The target is bacterial phosphopantetheine adenylyltransferase: MSVVNRRIAVYPGTFDPITNGHIDLVSRAAPLFESIVVGVAQSPSKGPSLPLQQRVALAREALCQHENVQVIGFDTLLAHFVRHVGAGVLLRGLRAVSDFEYEFQMASMNRHLIPEVETLFLTPAEQHSFISSSLVREIARLGGDVSGFAPAAVVAALRQNL

The starting binder is a nanobody: EVQLLESGGGEVQPGGSLRLSCAASGFTLSTYPMHWYRQAPGKQREWVSTIAQSGYTLYAESVKGRFTISRDNAKNTLYLQMSSLRAEDTAVYYCAREKGYDSDDKVWGQGTLVTVKP

Backbone model:
Amino acid sequence: MSVVNRRIAVYPGTFDPITNGHIDLVSRAAPLFESIVVGVAQSPSKGPSLPLQQRVALAREALCQHENVQVIGFDTLLAHFVRHVGAGVLLRGLRAVSDFEYEFQMASMNRHLIPEVETLFLTPAEQHSFISSSLVREIARLGGDVSGFAPAAVVAALRQNL
Amino acid sequence: EVQLLESGGGEVQPGGSLRLSCAASGFTLSTYPMHWYRQAPGKQREWVSTIAQSGYTLYAESVKGRFTISRDNAKNTLYLQMSSLRAEDTAVYYCAREKGYDSDDKVWGQGTLVTVKP
């Protein structure tokens, strides 16, 4: 039987790029756990616009104010990464009840793959609830100003990749 | 099951107006940020407008001042009022929502064609 630490949480995602919505969720989660590992997935099937190492660096910069938050890139299955970390909790965001159907399917699959780990959901602050990586990328691709939705380093990185 | 069904597309002269509708089923539309996208022939699908759960609205610079996103919660329907239409606005228009908070995947409608004749 695996021994996990339920005071350690993993917050996984592609983070292409990290947004103010992700940062808000981590800020609200940080006081609840001994530590949080933000897991940046390689995600080759999604075709990320930014390379993994850049996504990790941007996330580290955006989250460096939190003493108990680490950012780690991974290219394995999520289940293997969570076991490697020894975390007892997976964190996910939830904007509305209808997100629950999608997130319930994901949580059910993860319970099968890593039964020792619990999935917890947090709701975002209302002002951040509509921000997504895809929205930020799409606005930036059209030359729009995303400085209200993402940190300055992210905005600069998106401009260089236009 | 979650479904989005666009309607209201058609042919219009430059400077004309159209209103697109997106009927939502399987979820309460006002509890999600809702989006309009468009895809012109030979181009990538591009973001047009968003309405947040709060009612806050965002527009692509190319449509700002000409397009208005809105919703009718009683009808569970999203709208895009388009005015001062230009040839560059010719595209298939899609409504969309994200599948989950941390997901880049979307639920899409089938699209509705808008053609602005030269």

Residues are numbered sequentially along each chain, without an antibody numbering scheme. All structures and binding outcomes are computational estimates, and none has been measured.

In the starting model, the binder's CDR3 reaches into a pocket lined by target Tyr11, Gly21, Leu25, Gly93, Arg95 and Pro124. CDR1 lies along target Arg95 to Asp99, CDR2 meets target Ser129, Phe130 and Phe149, and the framework covers the target helix bearing Leu135 to Leu142. Each mutant is built on the best design so far.

## Mutant 1

Pro33Ser, Thr50Ser, Gly100Leu and Tyr101Leu are made together. Binder Pro33 rests on target Arg95 and Phe130, Thr50 grazes target Leu135, the Gly100 backbone hydrogen-bonds to target Arg95, and Tyr101 occupies the pocket. Set against the starting design, this mutant is predicted to be a far weaker binder. It has no reliable modelled placement, so the loss cannot be traced to any one swap.

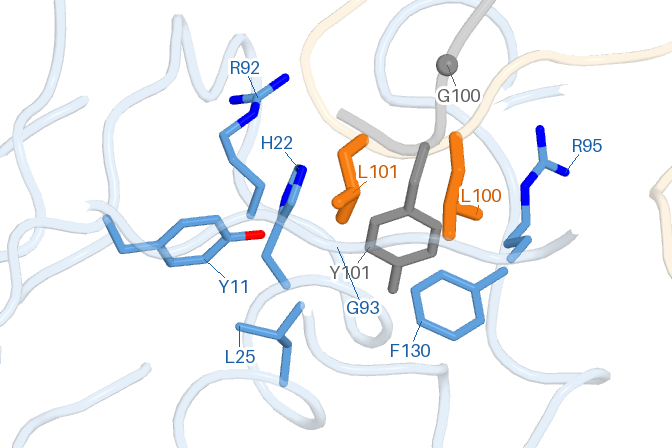
Tyr101Leu and Gly100Leu near target Leu25, Gly93 and Arg95, with old side chains gray, new ones orange and target residues blue. In every panel, a dashed line is a polar contact in that particular model; some don't hold up in repeat predictions, and the text doesn't count them.

## Mutant 2

Gly100Arg and Asp102Glu flank binder Tyr101. The glycine bonds to target Arg95, and the aspartate to target Tyr11 and the Gly93 backbone. What the pair does is boost predicted binding, and both swaps are kept. Binder Arg100 lies against target Tyr102, while Glu102 retains the bond to target Tyr11 and also touches target His22. Longer side chains may reach more of the site, though neither swap is tested alone.

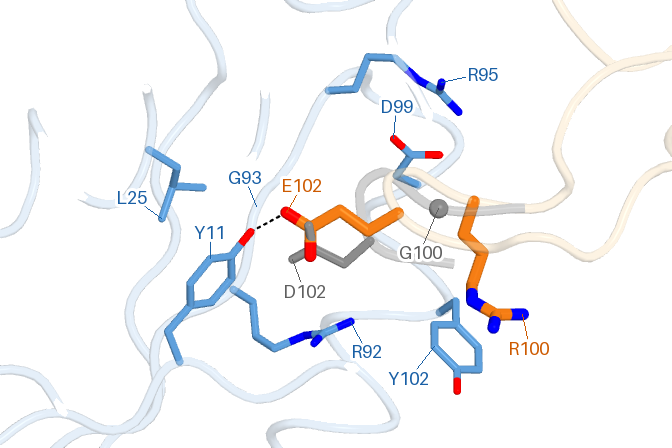
Asp102Glu and Gly100Arg with target Tyr11, Arg92, Arg95 and Tyr102.

## Mutant 3

Thr31Leu replaces a CDR1 residue that only brushes target Ala96. With this swap, the target is expected to find the binder a looser partner. Leucine gains no closer contact, and binder Tyr32 and Tyr101 lose their packing against target Arg95 and Pro124, respectively, which suggests that the loops shift.

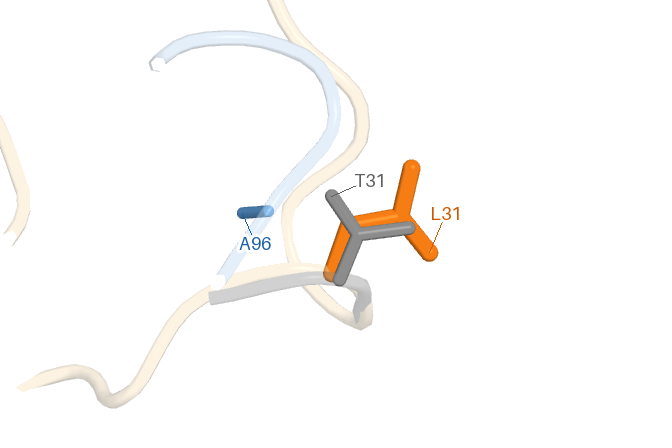
Thr31Leu beside target Ala96.

## Mutant 4

Tyr32Ala, Arg100Phe, Tyr101Phe and Asp104Asn span CDR1 and CDR3. Binder Tyr32 hydrogen-bonds to target Ser98 and Asp99, Arg100 touches target Tyr102, Tyr101 sits in the pocket, and Asp104 pairs with target Arg137. The mutant's computed binding falls far below that of the best design so far. Ala32 merely grazes target Ser98, Phe101 loses target Gly93 and Pro124, and Asn104 trades a salt bridge for a hydrogen bond. These losses probably outweigh the packing of Phe100 against target Asp99 and Tyr102.

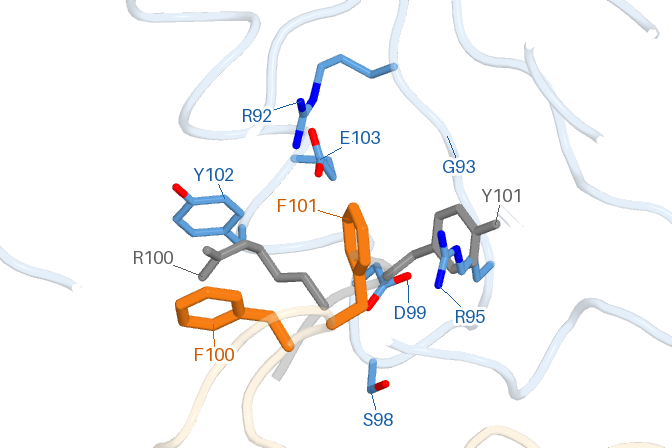
Tyr101Phe and Arg100Phe with target Arg95, Asp99 and Tyr102.

## Mutant 5

Tyr101Ile alone removes the CDR3 ring that lies against target Gly93, Arg95 and Pro124. Compared with the best design so far, the mutant is a far weaker predicted binder. No dependable complex emerges. A short, branched side chain plausibly cannot fill the space that tyrosine spans.

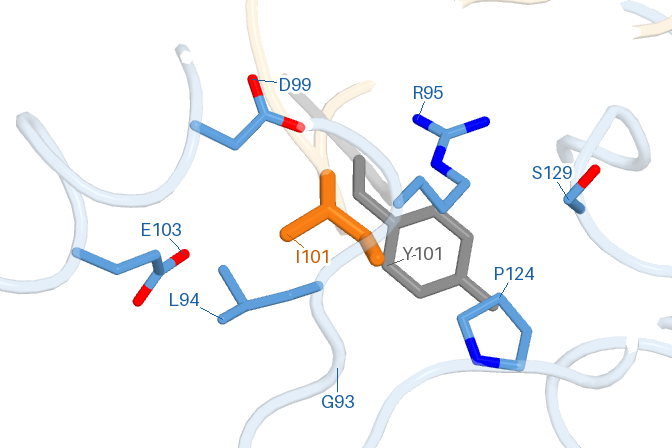
Tyr101Ile with target Gly93, Arg95 and Pro124.

## Mutant 6

Pro33Ile in CDR1 and Tyr56Ile in CDR2 replace residues that both touch target Phe130. Their effect is to reduce predicted binding sharply. The binder's position becomes uncertain. Branched side chains may fit poorly around this target ring, but the swaps cannot be judged separately.

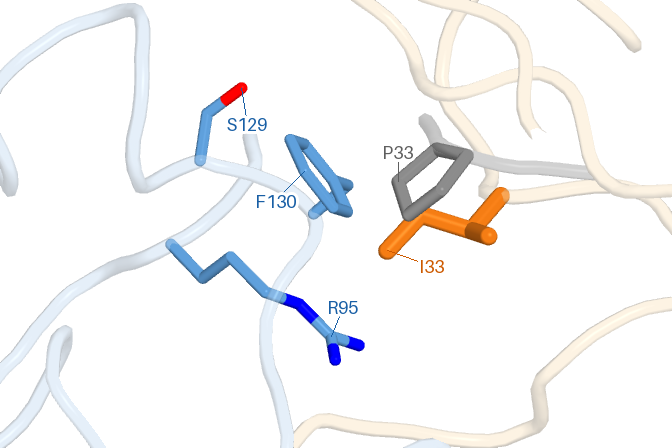
Pro33Ile with target Arg95, Ser129 and Phe130.

## Mutant 7

Thr31Asp and Tyr101Ala accompany the reversions Arg100Gly and Glu102Asp. The outgoing residues contact, in that order, target Ala96 (lightly), the pocket wall, target Tyr102, and target Tyr11 and His22. If these swaps are built in, the target is predicted to find a far looser partner. No trustworthy arrangement is obtained. Losing the tyrosine may be enough, given mutant 5, although an earlier gain is also undone.

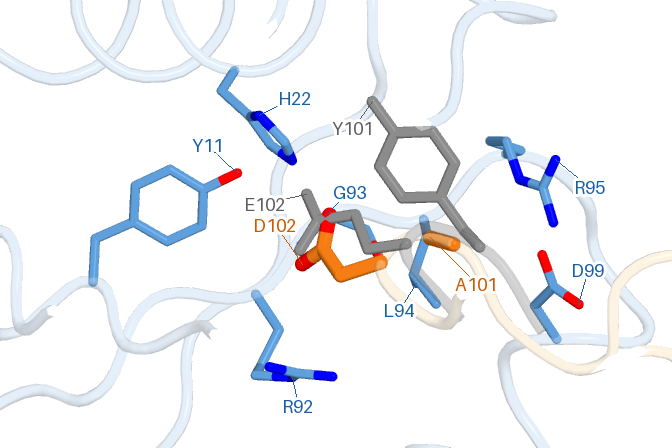
Tyr101Ala and Glu102Asp with target Tyr11, His22 and Arg95.

## Mutant 8

Lys99Leu changes a CDR3 residue in marginal contact with target Asp99. In predicted binding, the mutant outperforms the best design so far, and the swap is carried forward. Leucine is just as peripheral, and binder Lys106 loses its hydrogen bond to target Ser134, so the contacts do not explain the gain.

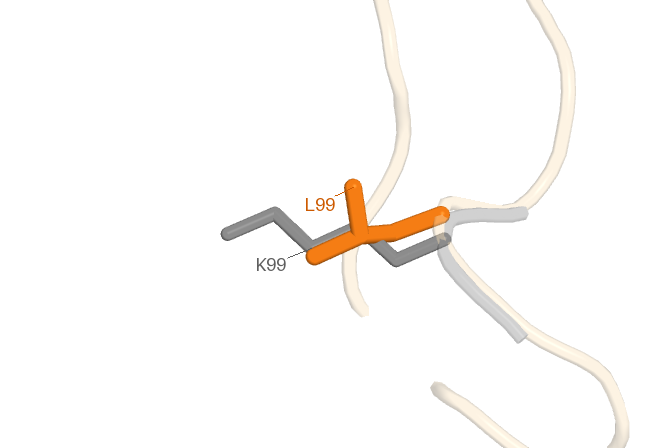
Lys99Leu, with no target residue near enough to draw.

## Mutant 9

Tyr32Leu and Arg100Asp replace a ring lying along target Arg95, Ala96 and Ser98 and an arginine resting on target Tyr102. The mutant is modelled as roughly equivalent in binding to the best design so far, and is not adopted. Leu32 keeps most of the packing but loses the hydrogen bond to target Ser98. Asp100 forms a salt bridge with target Arg92 yet approaches target Glu103, so attraction and repulsion may cancel.

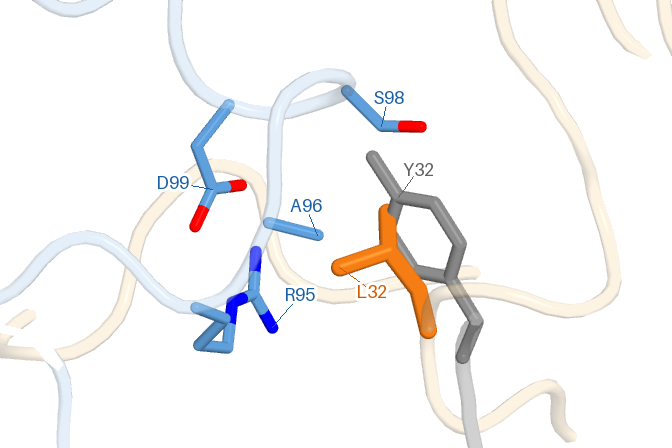
Tyr32Leu with target Arg95, Ala96, Ser98 and Asp99.

## Mutant 10

Thr28Leu alters a CDR1 position with no lasting target contact. What it does is reduce predicted binding. Leucine also stays clear of the target, and binder Glu98 even gains a hydrogen bond to target Ser132, leaving the decline unexplained.

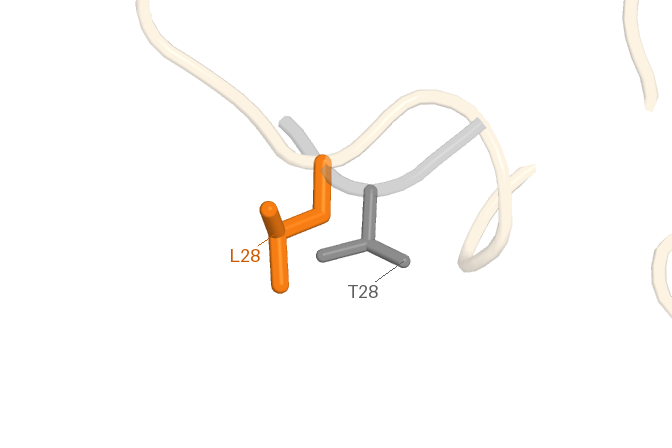
Thr28Leu, with no target residue within drawing range.

## Mutant 11

Pro33Ala, Met34Ile, Tyr56Arg and Ser103Asp involve all three CDRs. Binder Pro33 touches target Arg95 and Phe130, Tyr56 meets target Phe130 and Phe149, Ser103 skims target Ser134, and Met34 makes no persistent contact. With these swaps, the target is expected to find a tighter partner, and all four are retained. Ala33 keeps target Phe130, Arg56 keeps target Phe149, and Ile34 remains outside the interface. Asp103 forms a salt bridge with target Arg92, a plausible source of the gain that no mutant isolates.

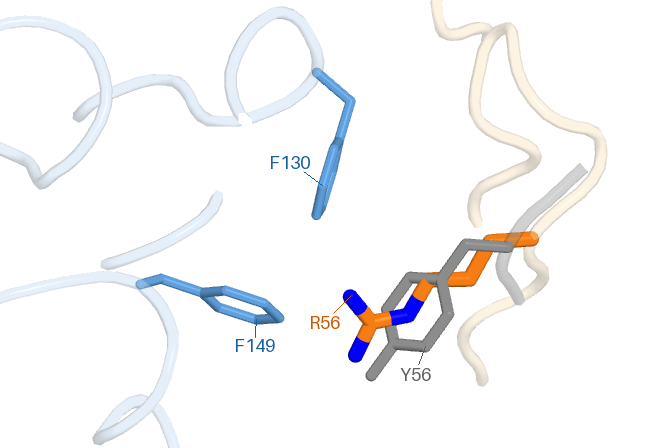
Tyr56Arg with target Phe130 and Phe149.

## Mutant 12

Leu58Trp enlarges a CDR2 side chain seated against target Phe130 and Phe149. The mutant's predicted binding greatly underperforms that of the best design so far. Tryptophan additionally reaches target Ile139, but binder Tyr32 and Glu98 lose hydrogen bonds to target Ala96 and Arg95, and binder Arg100 nears the similarly charged target Lys46. The bulky ring may displace the rest of the binder.

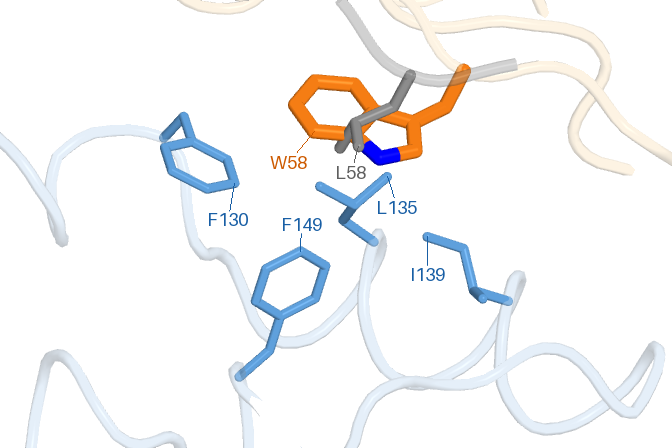
Leu58Trp with target Phe130, Leu135, Ile139 and Phe149.

## Mutant 13

Ala33Leu and Gln53His change a CDR1 residue touching target Phe130 and a CDR2 residue hydrogen-bonded to target Ser129. Set against the best design so far, this is a far weaker binder by prediction. Those contacts survive, but His53 no longer packs against the serine, and binder Tyr32 loses contacts with target Arg95 and Ala96. Added bulk at either position may push CDR1 out of place.

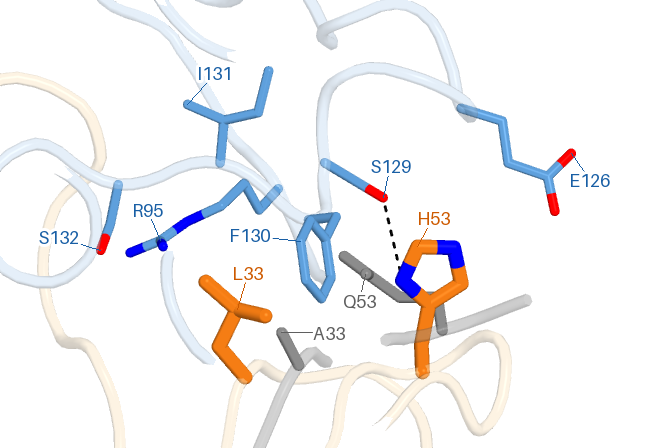
Gln53His and Ala33Leu with target Arg95, Ser129 and Phe130.

## Mutant 14

Tyr101Met replaces the pocket tyrosine, which now hydrogen-bonds to the backbone of target Gly21 and touches target Leu25, Gly93, Arg95, Pro124 and Ser129. The swap reduces computed binding. Methionine preserves most of the packing, and its backbone bonds to target His22, but the Gly21 bond and Ser129 contact disappear. Its length and flexibility may explain why it costs less than isoleucine does in an earlier background.

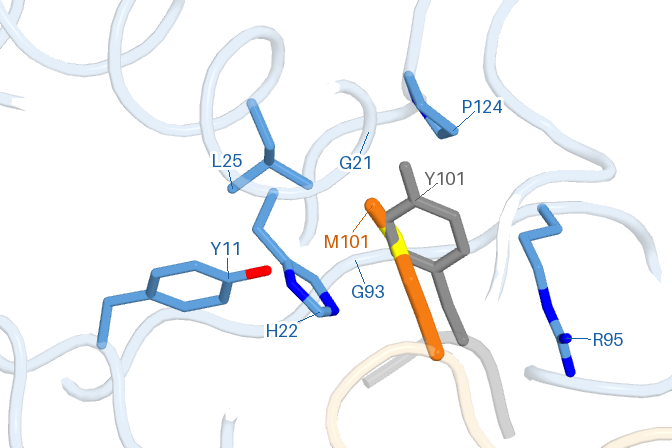
Tyr101Met with target Gly21, His22, Leu25 and Pro124.

## Mutant 15

Thr31Glu and Lys106Thr replace a threonine grazing target Ala96 and a lysine that, in the current model, again hydrogen-bonds to target Ser134. If both are introduced, the target is predicted to find a tighter partner, and they are kept. Glu31 packs against target Ala96, Thr106 leaves the interface, and the backbone of binder Leu99 bonds to target Arg95. A more negative binder may suit this arginine-rich site, though neither new residue forms a salt bridge.

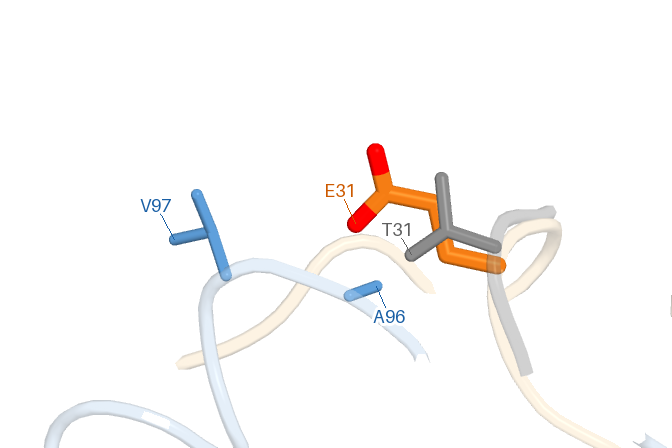
Thr31Glu with target Ala96 and Val97.

## The resulting design

Mutant 15 is the best design overall and is predicted to bind far better than the start. It carries Thr31Glu, Pro33Ala, Met34Ile, Tyr56Arg, Lys99Leu, Gly100Arg, Asp102Glu, Ser103Asp and Lys106Thr.

Its sequence is: EVQLLESGGGEVQPGGSLRLSCAASGFTLSEYAIHWYRQAPGKQREWVSTIAQSGRTLYAESVKGRFTISRDNAKNTLYLQMSSLRAEDTAVYYCARELRYEDDDTVWGQGTLVTVKP

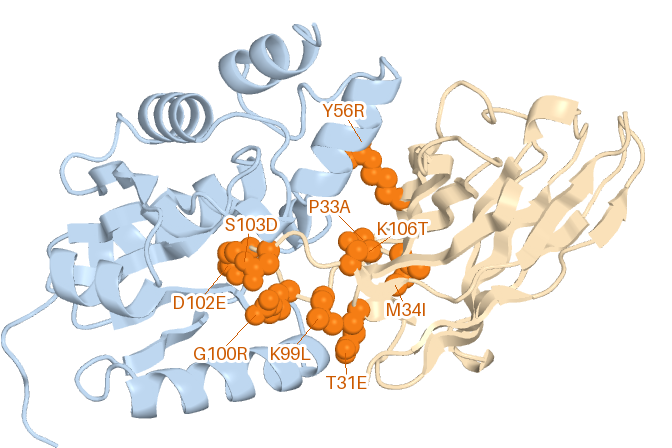
The final complex, with the target pale blue, the binder pale orange and side chains that differ from the start as orange spheres.

The predictions favor a CDR3 that places tyrosine at position 101, where it both fills the pocket and bonds to target Gly21. They favor acidic residues directly after it: binder Glu102 engages target Tyr11 and Arg92, Asp103 pairs with target Lys46 and Arg92, and Asp104 with target Arg137. Leucine is preferred to lysine at binder position 99, while position 100, against target Tyr102, appears to accept either charge.

Around target Ser129, Phe130 and Phe149, the favored binder combines a small Ala33, a polar Gln53 and a medium-sized hydrophobic Leu58. Binder Tyr32 covers the target stretch from Arg95 to Asp99, although leucine is tolerated in one combination. Framework Tyr37 and Trp47, never varied, supply aromatic packing on the target helix around Glu138. The predictions disfavor replacing binder Tyr101, tryptophan at 58, leucine at the peripheral positions 28 and 31 and, less certainly, bulky side chains at 33.